Nanobody recognition of a yeast DNA repair methyltransferase

How can one small protein fit a surface that is greasy in some places and charged in others? Nonpolar groups favor being covered, while polar groups give up water at a cost unless they find a new partner. The site on 6-O-methylguanine-DNA methyltransferase from Debaryomycetaceae poses both problems, with helices bearing aromatic and aliphatic side chains beside loops rich in acids and amides. The binder is a 125-residue nanobody. Every structure and outcome here is a computed prediction, and none comes from an experiment.

Target sequence: MRLTDESKAFHFGVYSIVFQIPYGKVTSYGHIAYLLNKPQNSRQVGSSLKHCSFIISQLNENLDPSNSDWLNVNELPWWRVVSSSGKISPREANGQYIQRDKLLQENVAVSEGHMVDMDEYGWFPEDINY

Starting nanobody: QVQLVETGGGLVQAGGSLRLSCAASGRTASRYPIAWFRQAPGTEREFVALILRTSFALYADSVKGRFVISRDNDKNMAYLQMNSLKSEDTAIYYCGAARRFSVDTSGALSVVAYWGQGTQVTVSS

Here is the predicted structure of the unmutated complex.
């Protein structure tokens, strides 16, 4: 799948924000979309994270790891993104439990219903550095 | 809190080149995307180009392939290299510091927090 310049900018923006989510905190797909000035595009944020291995390989094309634009997919804290209600997204094969386990390792409580308390663990900045 | 000053405008013949500079006070420009806009008489400000702190760049279709945006975070400078200039490039060019990254170029104006005073570029035929 080929990425347009605007699509590349969107995905790069998503990953840049996700890398800045503090350890032990979560944010929502909708808030990421808001920070990118695309508040109606929370589903596209989800798709960006679902396909991050492929998309980051495209963004990194012709870059070496020393380049400041290079993104390390292995360090991307994708598990820190949940719905606005705190619900962890359903994922194929045990993916919901993988996200839960990663959050628990950061001392973020996840209920039996796969919910995170957004009042306690939410991170919702108005501005971030890019 | 952020002050931006554009320089490098002037009169240039069509087909020529010009390099605009945007100087920011302190290290604030390194925190924010820097964007160039332009405005001809009787029109709204039009997005030209944007560059992130990391050098990732986005361009308006009308300038793609002709203009190159760059930045030097150590010097708190951003630059717009304008090549193959056309009469329709005649405008006041403004640099701006954006409070967040706007992926949608049509919405980029609304996220600019600080503006320079502008520099005139005039392209003669």
């Amino acid at each position: 799948m080929r990425l347009t310049d605007e699509s590349k900018a969107f995905h790069f923006g998503v990953y840049s924000i996700v890398f800045q989510i503090p350890y032990g905190k979560v944010t929502s797909y909708g808030h990421i979309a808001y920070l990118l000035n695309k508040p109606q595009n929370s589903r596209q944020v989800g798709s960006s994270l679902k396909h991050c291995s492929f998309i980051i390989s495209q963004l990194n094309e012709n870059l070496d790891p020393s380049n400041s634009d290079w993104l390390n997919v292995n360090e991307l804290p994708w598990w820190r993104v949940v719905s606005s209600s705190g619900k962890i997204s359903p994922r194929e094969a045990n993916g919901q439990y993988i996200q839960r386990d990663k959050l628990l390792q950061e001392n973020v409580a996840v209920s039996e219903g796969h919910m995170v308390d957004m009042d306690e663990y939410g991170w919702f900045p108005e501005d971030i550095n890019y | 809190q952020v002050q931006l000053v554009e320089t490098g405008g002037g009169l240039v013949q069509a087909g020529g080149s010009l390099r605009l500079s945007c100087a920011a006070s302190g290290r604030t420009a390194s925190r924010y995307p820097i964007a160039w806009f332009r405005q001809a008489p009787g029109t709204e400000r039009e997005f030209v180009a944007l560059i992130l702190r990391t050098s990732f760049a986005l361009y308006a279709d009308s300038v793609k392939g002709r203009f190159v945006i760059s930045r030097d975070n150590d010097k708190n400078m951003a630059y717009l290299q304008m090549n193959s200039l056309k009469s329709e490039d005649t405008a006041i060019y403004y640099c701006g510091a954006a409070r967040r990254f706007s992926v949608d170029t049509s919405g980029a104006l609304s996220v600019v927090a600080y503006w320079g005073q502008g520099t005139q570029v005039t392209v003669s035929s």

Residues are numbered sequentially along each chain, without an antibody numbering scheme. CDR1, CDR2 and CDR3 are the nanobody's binding loops, and every replacement is in the nanobody. Each variant is compared with the baseline, the best design so far, beginning with the starting nanobody.

1. What does an added hydroxyl do in CDR2? The replacement p.Phe56Tyr is predicted to impair binding. The nanobody's Phe56 rests against target Lys8, Ala9 and Phe12, whereas the tyrosine variant cannot be placed reliably on the target. A plausible inference is that this largely nonpolar spot accommodates a polar group poorly. The baseline stays.

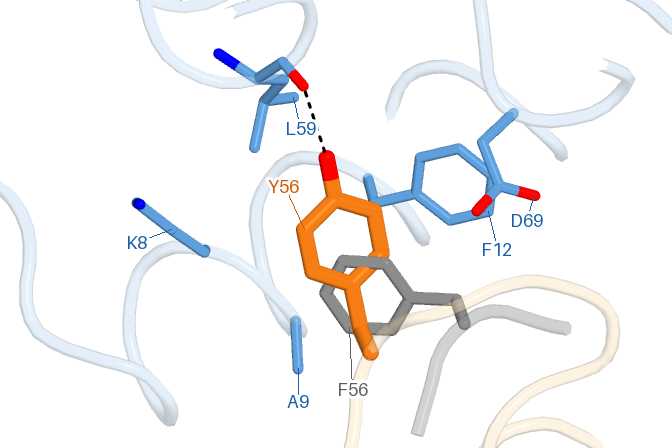
The p.Phe56Tyr site with target Lys8, Ala9, Phe12, Leu59 and Asp69, showing the old side chain in gray, the new one in orange and target residues in blue. These views use one predicted model apiece and draw its polar contacts as dashes; only those that persist from model to model count as bonds in the text.

2. How does a shorter, more polar side chain fare nearby in CDR2? With p.Leu52Thr, the nanobody is predicted to bind far more weakly. Its Leu52 lies against target Phe12, and with threonine no dependable binding arrangement emerges. Threonine branches close to the backbone and carries a hydroxyl, so it probably cannot cover the ring as leucine does. Leucine is kept.

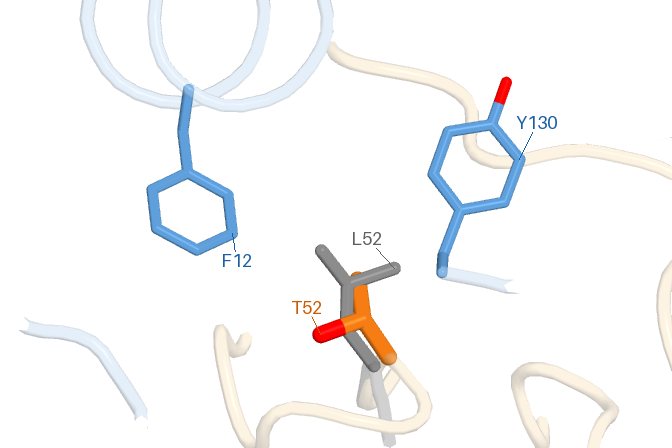
The p.Leu52Thr variant superimposed on the earlier design's pose, with target Phe12 and Tyr130.

3. What happens when a long CDR1 arginine becomes serine? The replacement p.Arg31Ser leaves predicted binding essentially unchanged. The nanobody's Arg31 both touches and hydrogen-bonds to target Asn129; serine keeps the touch without the bond. That bond seems to contribute little, perhaps because water can serve the amide equally well. The baseline retains arginine.

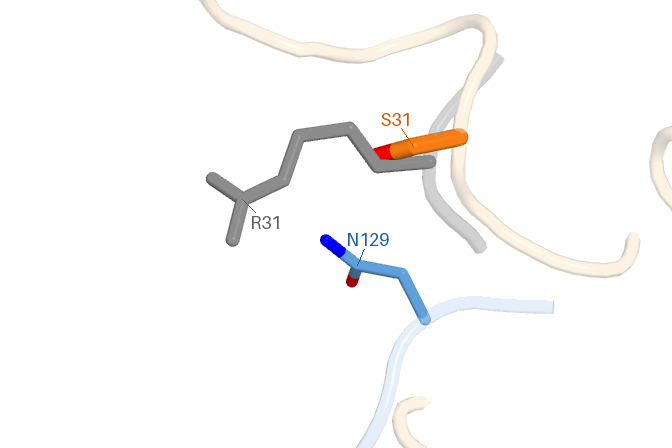
The p.Arg31Ser site with target Asn129.

4. What follows from exchanging a CDR3 hydroxyl for a hydrocarbon? The modelled interface improves with p.Ser102Leu. The nanobody's Ser102 touches and hydrogen-bonds to target Asn37, yet leucine makes no persistent target contact. Elsewhere, nanobody Leu52 gains contact with target Ala9, and nanobody Arg53 with target Phe12 and Asp69. The nanobody also loses the Lys64 salt bridge to target Asp5, the Phe101 contact with target Ala9 and the Gly107 backbone hydrogen bond to target Asn37. These trades do not clearly explain the gain, though the loops may settle differently. This variant becomes the baseline.

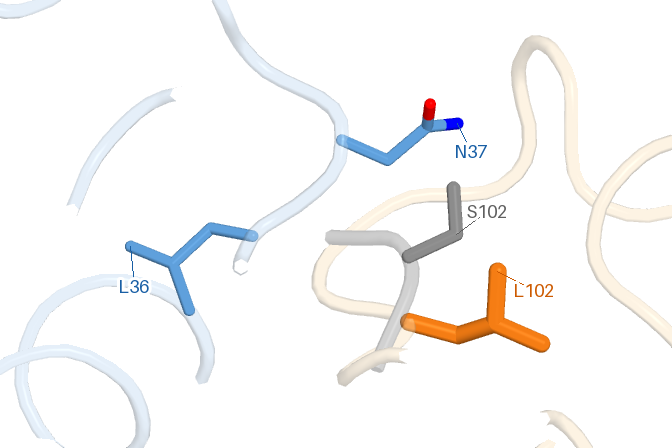
The p.Ser102Leu site with target Leu36 and Asn37.

5. What if a CDR2 side chain is removed altogether? The replacement p.Arg53Gly is predicted to stabilize the complex greatly. In the baseline, nanobody Arg53 contacts target Phe12, Asp69 and Tyr130 and hydrogen-bonds to the backbone of target Ser68. Glycine only grazes target Phe12 and Asp69, and nanobody Phe101 loses contact with target Gly13. Lost contacts cannot themselves account for the gain. Arginine may crowd the interface, or glycine may allow a more suitable backbone turn. Glycine joins Leu102 in the baseline.

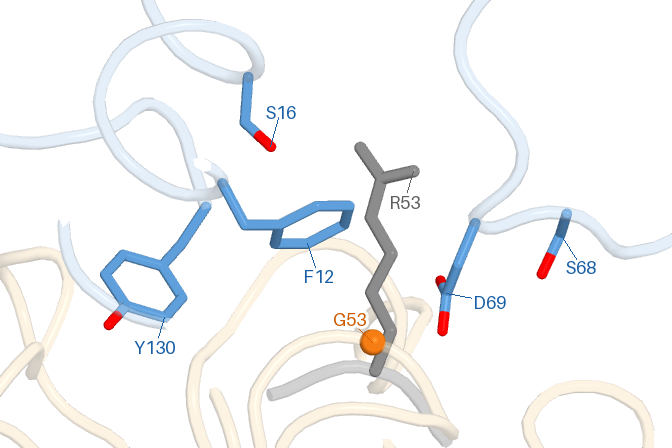
The p.Arg53Gly site with target Phe12, Ser16, Ser68, Asp69 and Tyr130.

6. How does a flexible amide compare with an aromatic ring in CDR1? With p.Tyr32Gln, predicted binding is about the same. The nanobody's Tyr32 scarcely reaches target Tyr130, while glutamine rests against it. Nanobody Ala29 also meets that residue, and nanobody Arg31 gains contact with target Phe12 and a hydrogen bond to the target Ser68 backbone. Added contacts evidently need not bring a net benefit, and the baseline stands.

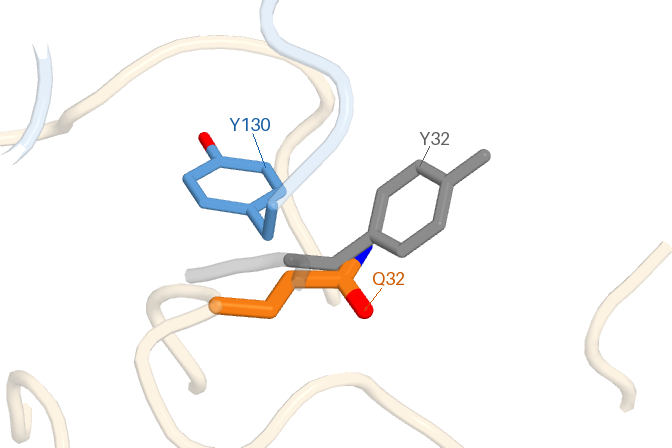
The p.Tyr32Gln site with target Tyr130.

7. And what about a methyl group in the same place? The p.Tyr32Ala variant is predicted to bind more tightly. Alanine sits against target Tyr130, which the nanobody's tyrosine only brushes. Nanobody Val2, in the framework, also reaches target Tyr130, and nanobody Arg31 meets target Phe12 and Ser16, although nanobody Phe56 leaves target Asp69. Since glutamine also contacts target Tyr130 without a predicted gain, the advantage may lie in compactness, which leaves room for the target's ring. Ala32 is carried forward.

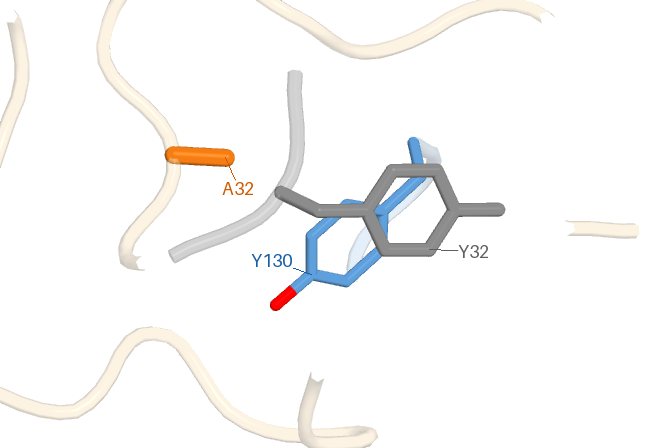
The p.Tyr32Ala site with target Tyr130.

8. Does it matter which basic residue faces an acid from CDR3? The replacement p.Arg99Lys has little effect on the modelled interface. The nanobody's Arg99 touches target Asp127, forms a salt bridge with it and shares a backbone-to-backbone hydrogen bond with target Ile128. Lysine preserves all but the salt bridge, suggesting that this ion pair is dispensable. The baseline is unchanged.

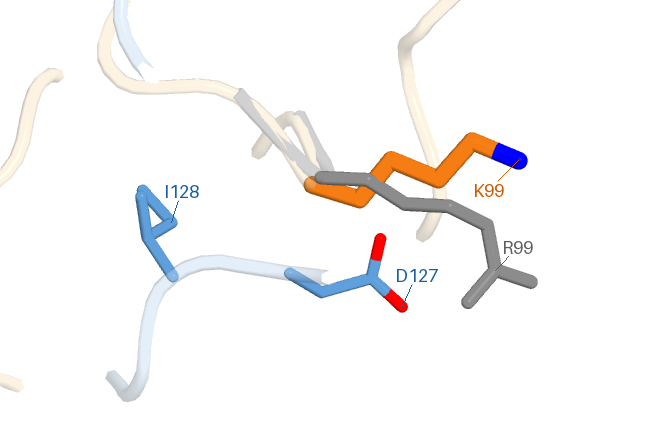
The p.Arg99Lys site with target Asp127 and Ile128.

9. What does a positive charge do at CDR2 position 56? The replacement p.Phe56Lys is predicted to destabilize the complex severely. The nanobody's Phe56 now lies against target Lys8, Phe12 and Leu59, and the lysine variant has no reliable placement. Lysine removes the ring and would bring its charge near target Lys8. Together with the tyrosine result, this suggests a preference for a wholly nonpolar side chain. Phenylalanine remains.

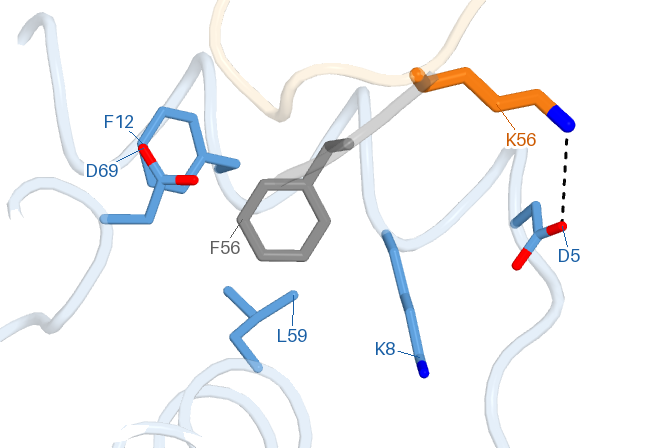
The p.Phe56Lys site with target Asp5, Lys8, Phe12, Leu59 and Asp69.

10. How do arginine and lysine compare at CDR3 position 100? Predicted binding holds steady with p.Arg100Lys. The nanobody's Arg100 lies along target Tyr34, Leu35 and Asn37, hydrogen-bonds to target Tyr34 and the Glu126 backbone, and forms a salt bridge with target Asp127. Lysine gives up only the hydrogen bond to target Tyr34, which appears to matter little. Arginine stays in the baseline.

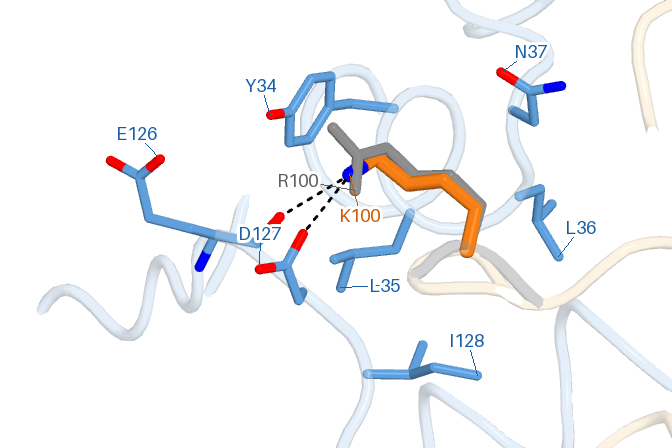
The p.Arg100Lys site with target Tyr34, Leu35, Leu36, Asn37, Glu126, Asp127 and Ile128.

11. What comes of placing an acid in CDR3 near a target lysine? The modelled interface deteriorates sharply with p.Val103Glu. The nanobody's Val103 nestles among target Ala9, Phe10, Leu36 and Lys38. Glutamate forms a salt bridge with target Lys38 but loses target Leu36. Nanobody Val2 and Pro33 lose their links to target Tyr130, and nanobody Arg100 its bond to the target Glu126 backbone. In exchange, nanobody Phe56 touches target Asp69 and the Arg99 backbone bonds to target Tyr130. Putting a charge among nonpolar groups probably costs more than the salt bridge returns, so valine is retained.

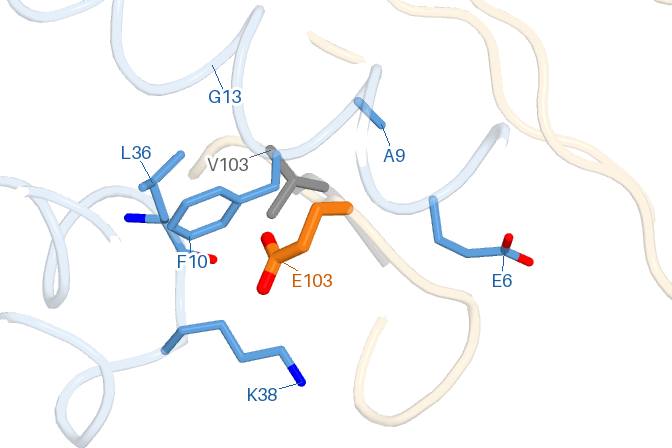
The p.Val103Glu site with target Glu6, Ala9, Phe10, Gly13, Leu36 and Lys38.

12. What does proline do at CDR2 position 54? The replacement p.Thr54Pro is predicted to weaken binding. The nanobody's Thr54 hydrogen-bonds to target Asp69 through both backbone and side chain. Proline has neither a backbone NH nor a hydroxyl, and only skims target Ser68 and Asp69. New contacts from nanobody Phe101 to target Phe12 and from nanobody Asp104 to target Lys38 apparently fail to offset the lost bonds or the stiffer backbone. The baseline keeps threonine.

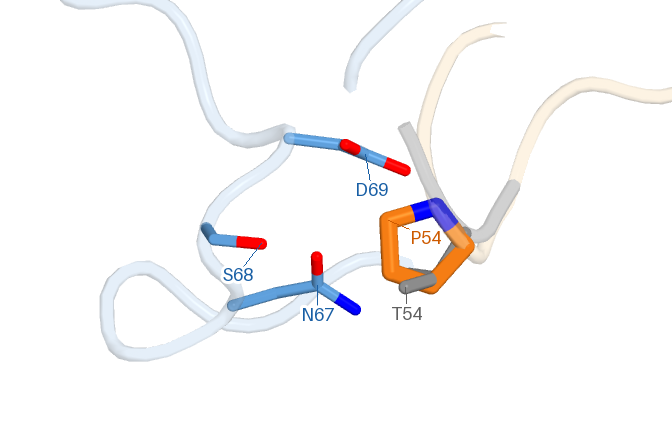
The p.Thr54Pro site with target Asn67, Ser68 and Asp69.

13. How does an uncharged chain behave at CDR3 position 100? With p.Arg100Met, the predicted stability of the complex scarcely moves. Methionine keeps arginine's contacts with target Tyr34, Leu35 and Asn37 but none of its hydrogen bonds or its salt bridge. Meanwhile, nanobody Arg27 hydrogen-bonds to target Asn129, and nanobody Ala29 and Asp104 touch target Tyr130 and Lys38, respectively. These may compensate, but arginine, lysine and methionine all offer a long chain, and that may matter more than charge. The baseline stands.

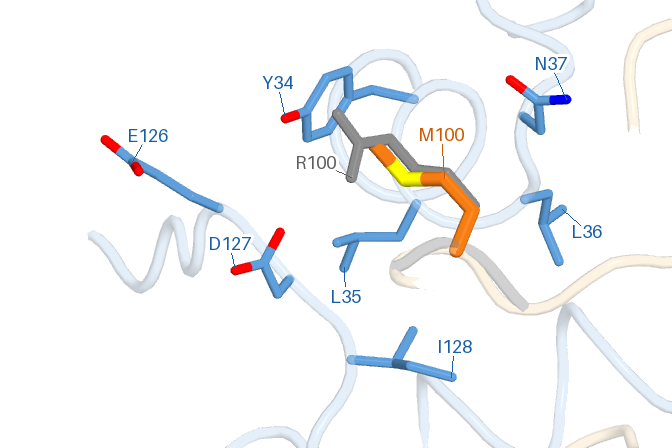
The p.Arg100Met site with target Tyr34, Leu35, Leu36, Asn37, Glu126, Asp127 and Ile128.

14. How does an unbranched nonpolar residue compare with leucine in CDR2? The p.Leu52Met variant is predicted to bind more weakly. Both side chains contact target Ala9 and Phe12. Nanobody Phe56 gains contact with target Asp69, while nanobody Pro33 loses its backbone hydrogen bond to target Tyr130. The local contacts do not explain the decline, but with threonine also disfavored, leucine's particular shape seems important. It is kept.

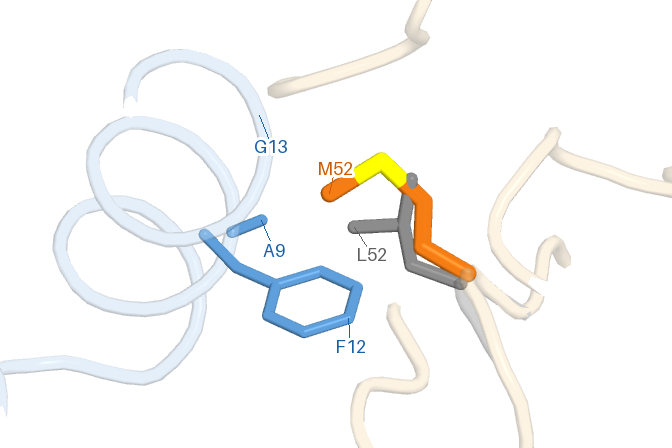
The p.Leu52Met site with target Ala9, Phe12 and Gly13.

15. What does a little more bulk do at CDR1 position 32? The modelled interface is comparable with p.Ala32Thr. Threonine, like alanine, rests on target Tyr130. Nanobody Ala29 gains a backbone-to-backbone hydrogen bond with that residue, nanobody Arg31 bonds to the target Trp70 backbone, and nanobody Pro33 touches target Ile128. Threonine appears compact enough for this spot, but offers no clear advantage, and alanine stays.

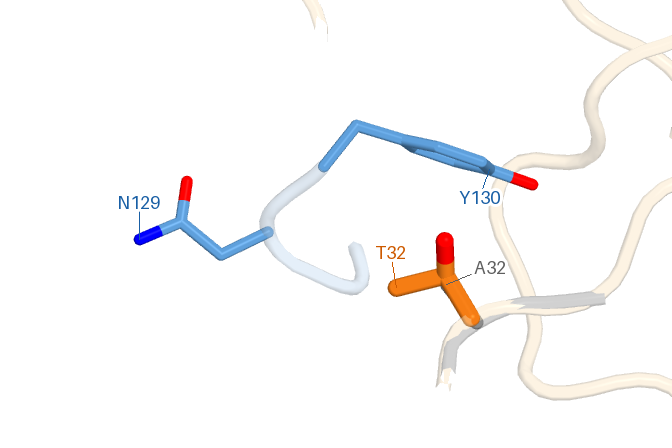
The p.Ala32Thr site with target Asn129 and Tyr130.

The best design overall combines p.Ser102Leu, p.Arg53Gly and p.Tyr32Ala. It is predicted to bind far more tightly than the starting nanobody, and its interface is modelled with confidence.

Final nanobody: QVQLVETGGGLVQAGGSLRLSCAASGRTASRAPIAWFRQAPGTEREFVALILGTSFALYADSVKGRFVISRDNDKNMAYLQMNSLKSEDTAIYYCGAARRFLVDTSGALSVVAYWGQGTQVTVSS

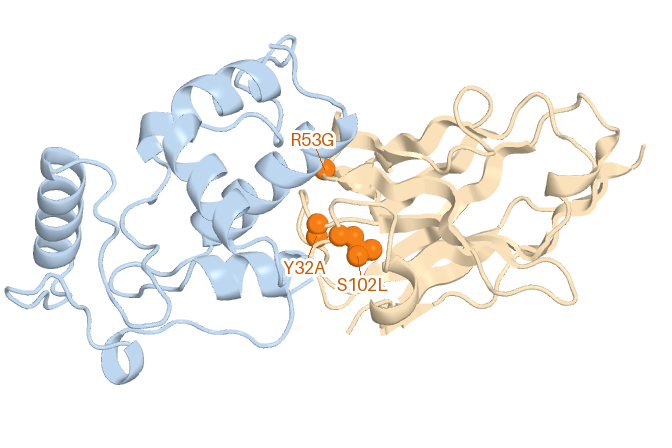
The whole final complex, with the target in pale blue, the nanobody in pale orange and side chains that differ from the start as orange spheres.

What, then, does this target want from a binder? The predictions favor a well-fitted nonpolar core: nanobody Leu52 and Phe56 against target Phe12, and nanobody Val103 among target Ala9, Phe10 and Leu36. Nanobody Leu58 and Phe101 extend this packing, though neither is varied here. Beside the core, they favor hydrogen-bond donors facing target Asp69, as nanobody Thr54 and the untested Ser55 provide.

They also favor leaving room, with glycine at nanobody position 53 and a compact alanine or threonine at 32, next to target Tyr130. Leucine is preferred to serine at nanobody position 102, for reasons the contacts leave open. Nanobody position 100 accepts a long side chain with or without charge, 99 accepts either arginine or lysine, and 31 tolerates serine in the starting design. The predictions weigh against polar or charged groups at nanobody positions 52, 56 and 103, even where a salt bridge is on offer, and against methionine at 52 or proline at 54.